A binder for this site on a bacterial TfoX N-terminal domain-containing protein faced a problem of mixed chemistry. Positively charged lysines lay among greasy methionines, tyrosines and polar backbone groups, mostly in loops, and any polar group that the binder buried would need a partner to replace water.

Target sequence: MWEERLKIFDAIVAKCPRFERKGKSMIYTSANGHMFGLLNKAGEIGFRYSKEVQENYIKEFNSDYYKSYGAVMKGYVLIPSNMLTDLDKLAEYLNESYDYVMSLPPK

Starting nanobody (VHH) sequence: EVKLVESGGGLVQPGGSLRLSCAASGFSFSLALLAWYRQTPGKQRDLVADIDIAGNANYGDSVKGRFTISRDNTKNTVYLQMNSLKPEDTAVYYCTAVEPERSGLPTYWESWGQGTQVTVSS

Here is the predicted structure of the unmutated complex.
Amino acid sequence: MWEERLKIFDAIVAKCPRFERKGKSMIYTSANGHMFGLLNKAGEIGFRYSKEVQENYIKEFNSDYYKSYGAVMKGYVLIPSNMLTDLDKLAEYLNESYDYVMSLPPK
Amino acid sequence: EVKLVESGGGLVQPGGSLRLSCAASGFSFSLALLAWYRQTPGKQRDLVADIDIAGNANYGDSVKGRFTISRDNTKNTVYLQMNSLKPEDTAVYYCTAVEPERSGLPTYWESWGQGTQVTVSS
Repeated sequence: MWEERLKIFDAIVAKCPRFERKGKSMIYTSANGHMFGLLNKAGEIGFRYSKEVQENYIKEFNSDYYKSYGAVMKGYVLIPSNMLTDLDKLAEYLNESYDYVMSLPPK
Repeated sequence: EVKLVESGGGLVQPGGSLRLSCAASGFSFSLALLAWYRQTPGKQRDLVADIDIAGNANYGDSVKGRFTISRDNTKNTVYLQMNSLKPEDTAVYYCTAVEPERSGLPTYWESWGQGTQVTVSS
């Protein structure tokens, strides 16, 4: 299952020319010094947004806060499994997450 | 302030070896995921190896069996032992860290060193 979820994560990122997947021990995307896309060890995908956008997407997706390494991750939305079949739409959501971290002060 | 400084690069013949070091300061090194990336002119940075907080290492396909990443948390240093070097290993090698932010709900941020040149003569 995790290998299948990694292929999905990589397929989403492949549709996003402005950034690339990093890591092998931790699977993530980053820009402007901030992380914004994650795949945790349970195979769950999380995208990061502002608090307001996060809360709106949790409601819209009928989803939840995202956890990684035993902690709720600030601003992340759990991408529910029923959305994993629409990679084009997920790429749009991930590009929006990228736009959010590019609006933050650089690290 | 966070600082990552690579050293150990240089010119080496094919088949030779080099050991890269990355000295780190300004963050909780033992809580960070560490990595080496490399970049040739005109190309994107490629993951060479990473190592998690428990010391589990992963490698890019082109370097498996030839390179070894390790970390010494007492010296705040990550190493890359490079053996059986090939001309295609010629690149600038960057040390990276991903570490937790220490206030409020956690998030992670990424830091990069300035790089060290490795040149394998053809």

All structures and effects on binding described here were computed, and none was measured. Residues are numbered sequentially along each chain, without an antibody scheme. Each mutation was made in the nanobody's working design, the best sequence up to that point.

## Variant 1: Y108->L

In CDR3, Y108 lay against target M26, M35 and M73 and shared a backbone hydrogen bond with M35. Leucine was predicted to be very harmful. The variant could not be placed reliably on the target. Methionines often pair well with aromatic rings, and the smaller leucine probably could not span this patch.

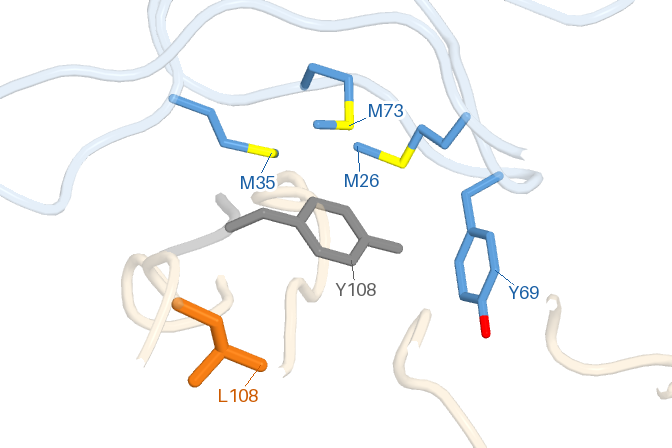
Y108->L, with the old side chain gray, the new one orange, and target M26, M35, Y69 and M73 blue. Throughout, dashed lines are the polar contacts of just the one model drawn; only those that persist from model to model count as bonds in the text.

## Variant 2: L105->H

L105, also in CDR3, rested against target K74. The predicted effect of histidine was negative. It still touched K74, but its polar ring may have suited the lysine's hydrocarbon stem less well than leucine did.

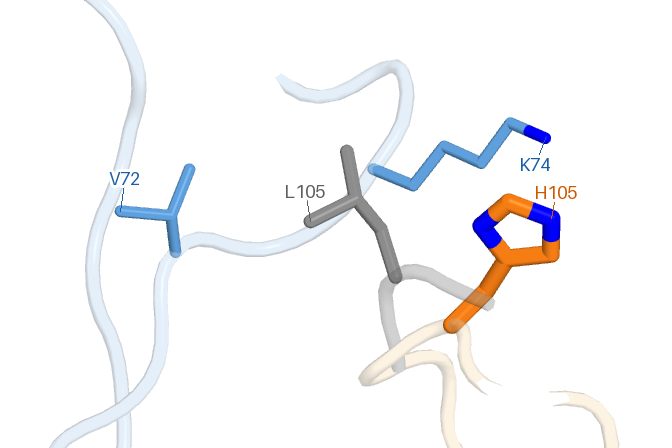
L105->H beside target V72 and K74.

## Variant 3: L31->S

L31 in CDR1 made no consistent contact with the target. Serine was predicted to be very helpful, and L31->S entered the working design. S31 had no lasting partner either, so the contacts did not explain the gain. A small polar residue may have favored a better loop conformation.

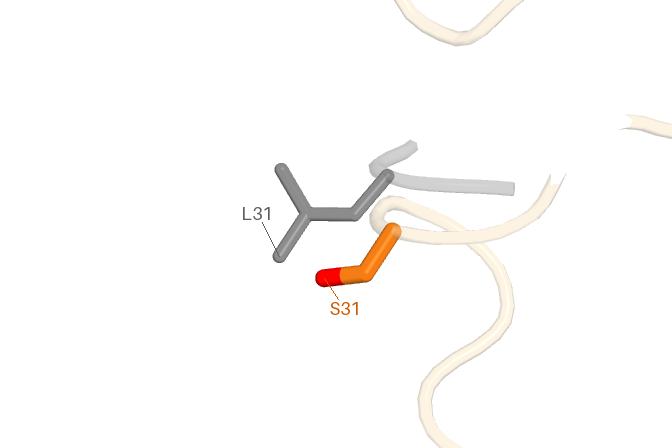
L31->S, with no target residue near enough to draw.

## Variant 4: E110->R

E110 in CDR3 formed a salt bridge with target K22, hydrogen bonds and close contacts with target Y28 and S30, and a backbone hydrogen bond with target G33. Arginine had a strongly negative predicted effect. No dependable binding geometry emerged, plausibly because a longer, positive side chain now faced the lysine.

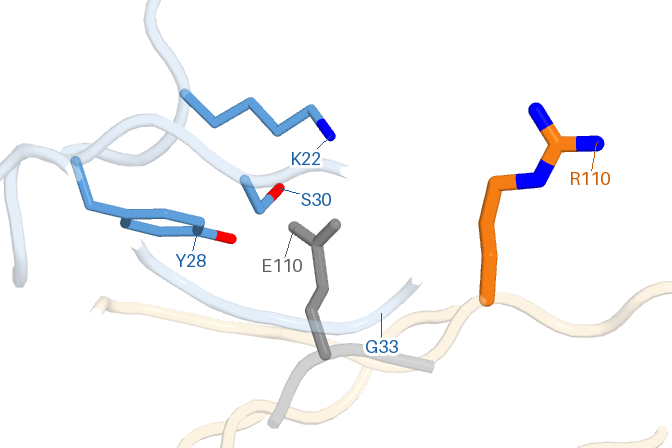
E110->R overlaid on the earlier design's pose, with target K22, Y28, S30 and G33.

## Variant 5: N58->M

In CDR2, N58 touched target K24 and hydrogen-bonded to target S25. Methionine was predicted to be harmful. It contacted both residues but lost the hydrogen bond, suggesting that nonpolar contact was a poor substitute for the amide's polar interaction.

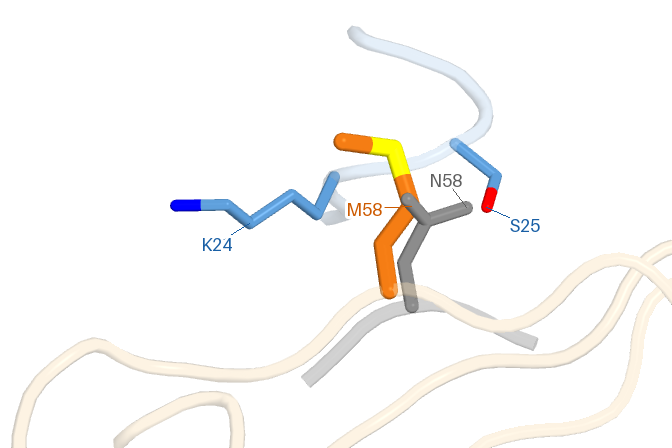
N58->M next to target K24 and S25.

## Variant 6: E110->H

Histidine replaced the CDR3 glutamate that linked target K22, Y28 and S30. The predicted effect was strongly negative, and the modelled complex was uncertain. A mostly neutral ring probably could neither replace the salt bridge nor reproduce the carboxylate's hydrogen bonds.

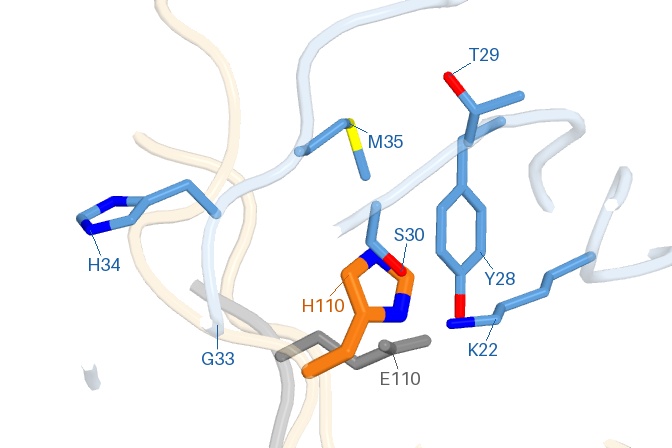
E110->H superimposed on the earlier design's pose, among target residues including K22, Y28, S30 and H34.

## Variant 7: T107->M

In the working design, T107 of CDR3 sat against target R48 and K74. Changing it to methionine was predicted to be very harmful. The new contacts could not be assigned with confidence. Threonine is short and branches near the backbone, and a longer residue may have disturbed the loop's fit.

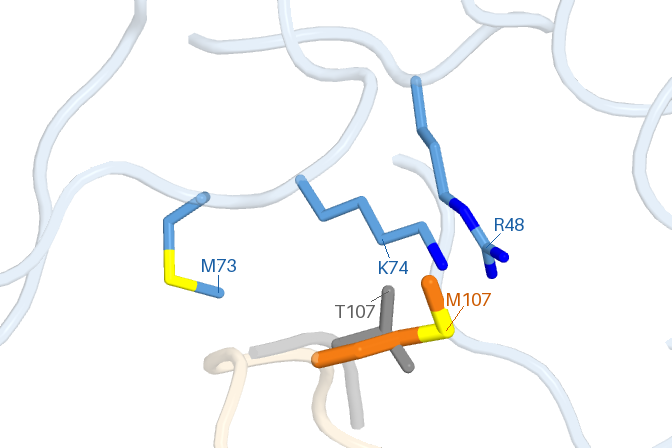
T107->M with target R48, M73 and K74.

## Variant 8: L105->D

Aspartate took the place of the CDR3 leucine beside target K74. Its predicted effect was strongly negative. D105 stayed in contact with the lysine but formed no salt bridge, so it probably sacrificed nonpolar surface for little return. A nearby opposite charge does not guarantee a useful ion pair.

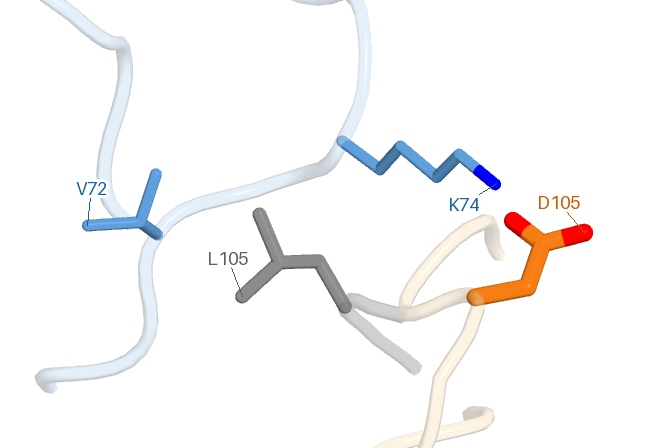
L105->D near target V72 and K74.

## Variant 9: T107->H

This mutation put a ring where the CDR3 threonine met target R48 and K74. It was predicted to be very harmful. H107 kept both contacts, and binder W109 even gained one with target H34, so the contacts alone did not account for the result. As with methionine, extra bulk may have strained the loop.

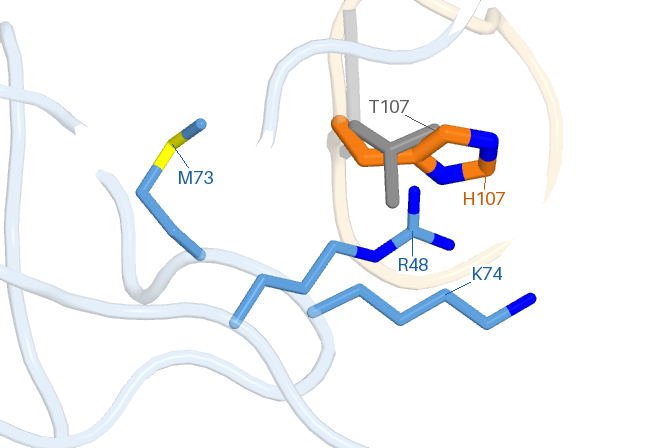
T107->H alongside target R48, M73 and K74.

## Variant 10: D50->N

D50 in CDR2 nestled against target K24 and S25, hydrogen-bonding to the backbone of both and to the serine side chain. For asparagine, the predicted effect was strongly negative. No trustworthy pose was obtained. Because the two residues are similar in size, the likely loss was the charged carboxylate, whose oxygens can both accept hydrogen bonds.

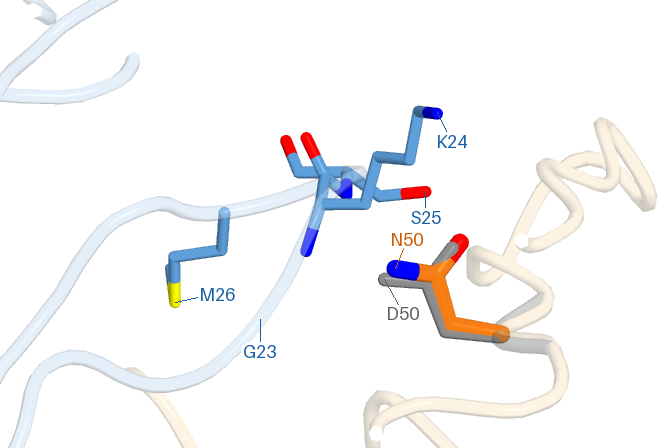
D50->N laid over the earlier design's pose, with target G23, K24, S25 and M26.

## Variant 11: L105->Y

The CDR3 leucine touching target K74 became tyrosine, which was predicted to be very harmful. Y105 still reached K74, but binder T107 lost its contact with that lysine, while binder V98 gained one with target M35. The large ring seemed to have shifted CDR3 unfavorably.

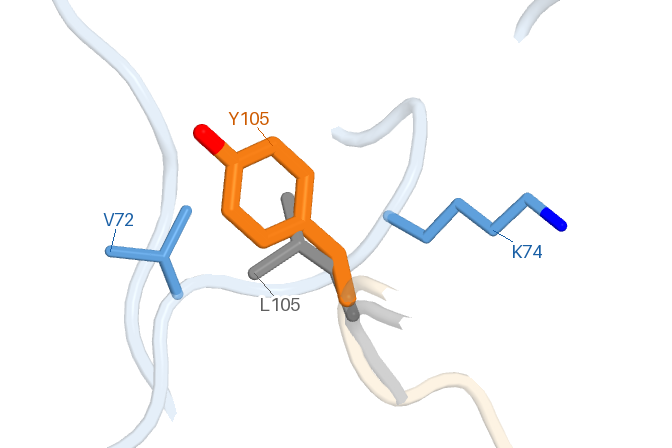
L105->Y with target V72 and K74.

## Variant 12: L105->I

The same leucine, lying against target K74, was exchanged for its isomer. The predicted effect was strongly negative, and the nanobody's placement became uncertain. Isoleucine is similarly greasy but branches closer to the backbone. Taken with histidine, aspartate and tyrosine, it suggested that leucine's particular shape mattered here.

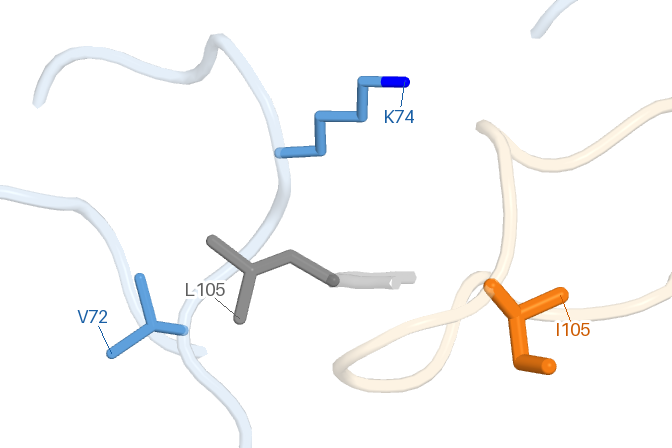
L105->I overlaid on the earlier design's pose, beside target V72 and K74.

## Variant 13: E110->N

Asparagine was substituted for the glutamate bonded to target K22, Y28 and S30. This was predicted to be very harmful, and it left no reliable interface to inspect. An amide can form hydrogen bonds, but this one probably lacked both the reach and the charge required.

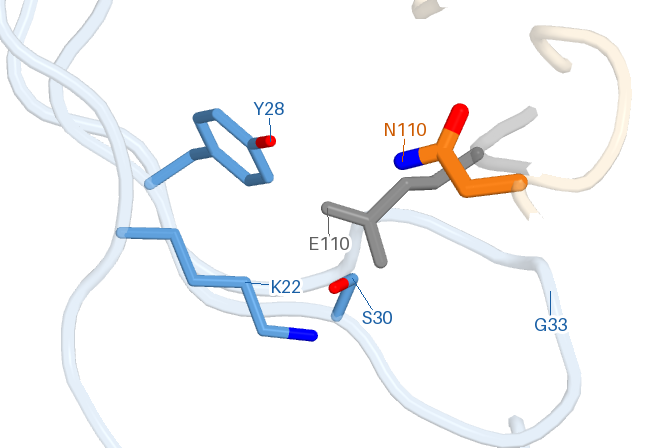
E110->N placed on the earlier design's pose, with target K22, Y28, S30 and G33.

## Variant 14: N56->L

N56 in CDR2 only grazed target S25. Leucine had a strongly negative predicted effect and gave no well-defined complex. So slight a contact did not explain so large a change, although asparagine may have helped shape the loop between binder D50 and N58.

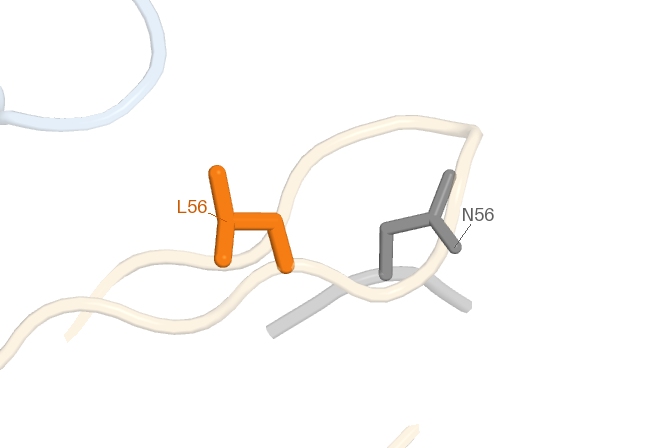
N56->L, with no target residue within drawing distance.

## Variant 15: W109->T

W109 in CDR3 leaned on target K107. Threonine was predicted to be helpful, and W109->T joined L31->S in the working design. T109 kept the lysine contact, suggesting that the bulky indole was unnecessary and that a small polar side chain fitted more easily.

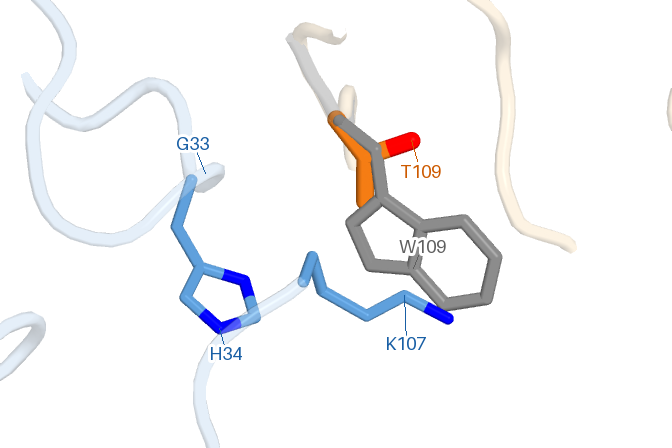
W109->T with target G33, H34 and K107.

## Variant 16: E110->I

Isoleucine brought a nonpolar side chain to the position where glutamate engaged target K22, Y28 and S30. The predicted effect was strongly negative, with no convincing bound arrangement. Like arginine, histidine and asparagine, isoleucine removed the carboxylate, which was probably what this polar cluster required.

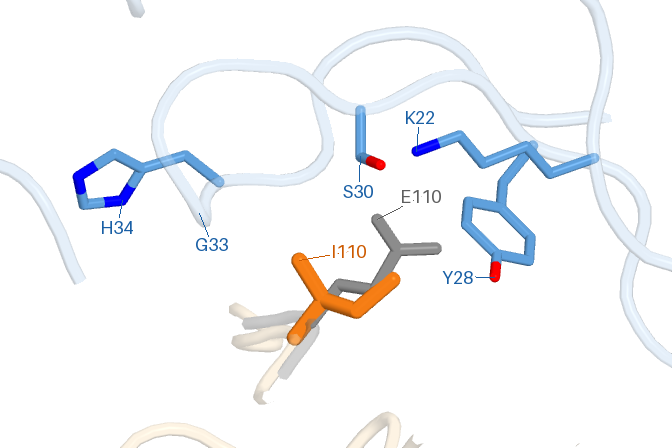
E110->I among target K22, Y28, S30, G33 and H34.

## Variant 17: P106->L

P106 in CDR3 shared a backbone hydrogen bond with target K74. Leucine was predicted to be helpful and was carried forward. L106 retained that bond, added a backbone hydrogen bond with target V72, and settled against target A71 and M73. Elsewhere, binder L33 regained contact with target M26, and binder T107 lost contact with target R48. Proline has no backbone NH to donate, so leucine probably helped by supplying one along with more nonpolar surface.

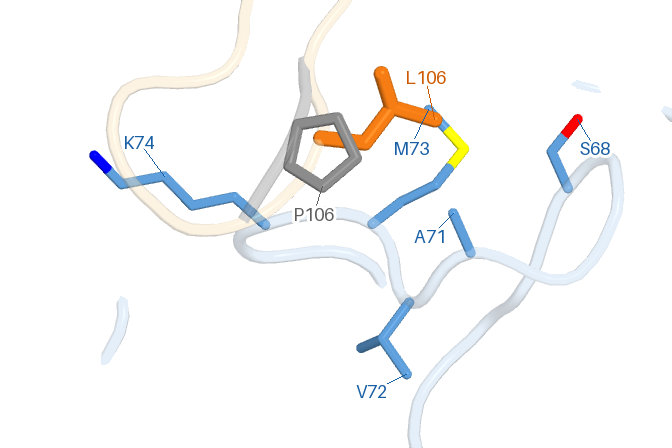
P106->L with target S68, A71, V72, M73 and K74.

## The final design and the target's preferences

The best design overall combined L31->S, W109->T and P106->L. It was predicted to be far better than the start, and its interface was modelled with confidence.

Final sequence: EVKLVESGGGLVQPGGSLRLSCAASGFSFSSALLAWYRQTPGKQRDLVADIDIAGNANYGDSVKGRFTISRDNTKNTVYLQMNSLKPEDTAVYYCTAVEPERSGLLTYTESWGQGTQVTVSS

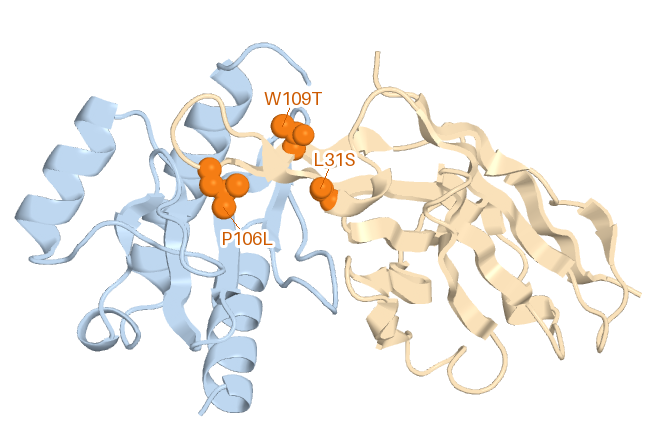
The whole final complex, with the target pale blue, the binder pale orange and side chains that differ from the start as orange spheres.

The predictions favored acidic binder residues with specific partners: E110 facing target K22, Y28 and S30, and D50 holding the target loop at K24 and S25. In CDR2, asparagine was also preferred at positions 56 and 58 over the nonpolar replacements tried.

Along CDR3, they favored leucine at 105 and 106 against the target stretch from A71 to K74, compact threonines at 107 and 109, and aromatic Y108 on the target's methionine patch. Away from the direct contacts, serine was preferred to leucine at binder position 31.

The changes to avoid, on these predictions, were removing either carboxylate, trading the CDR2 amides for greasy side chains, enlarging T107, giving up the Y108 ring, and altering the shape of L105, even to isoleucine.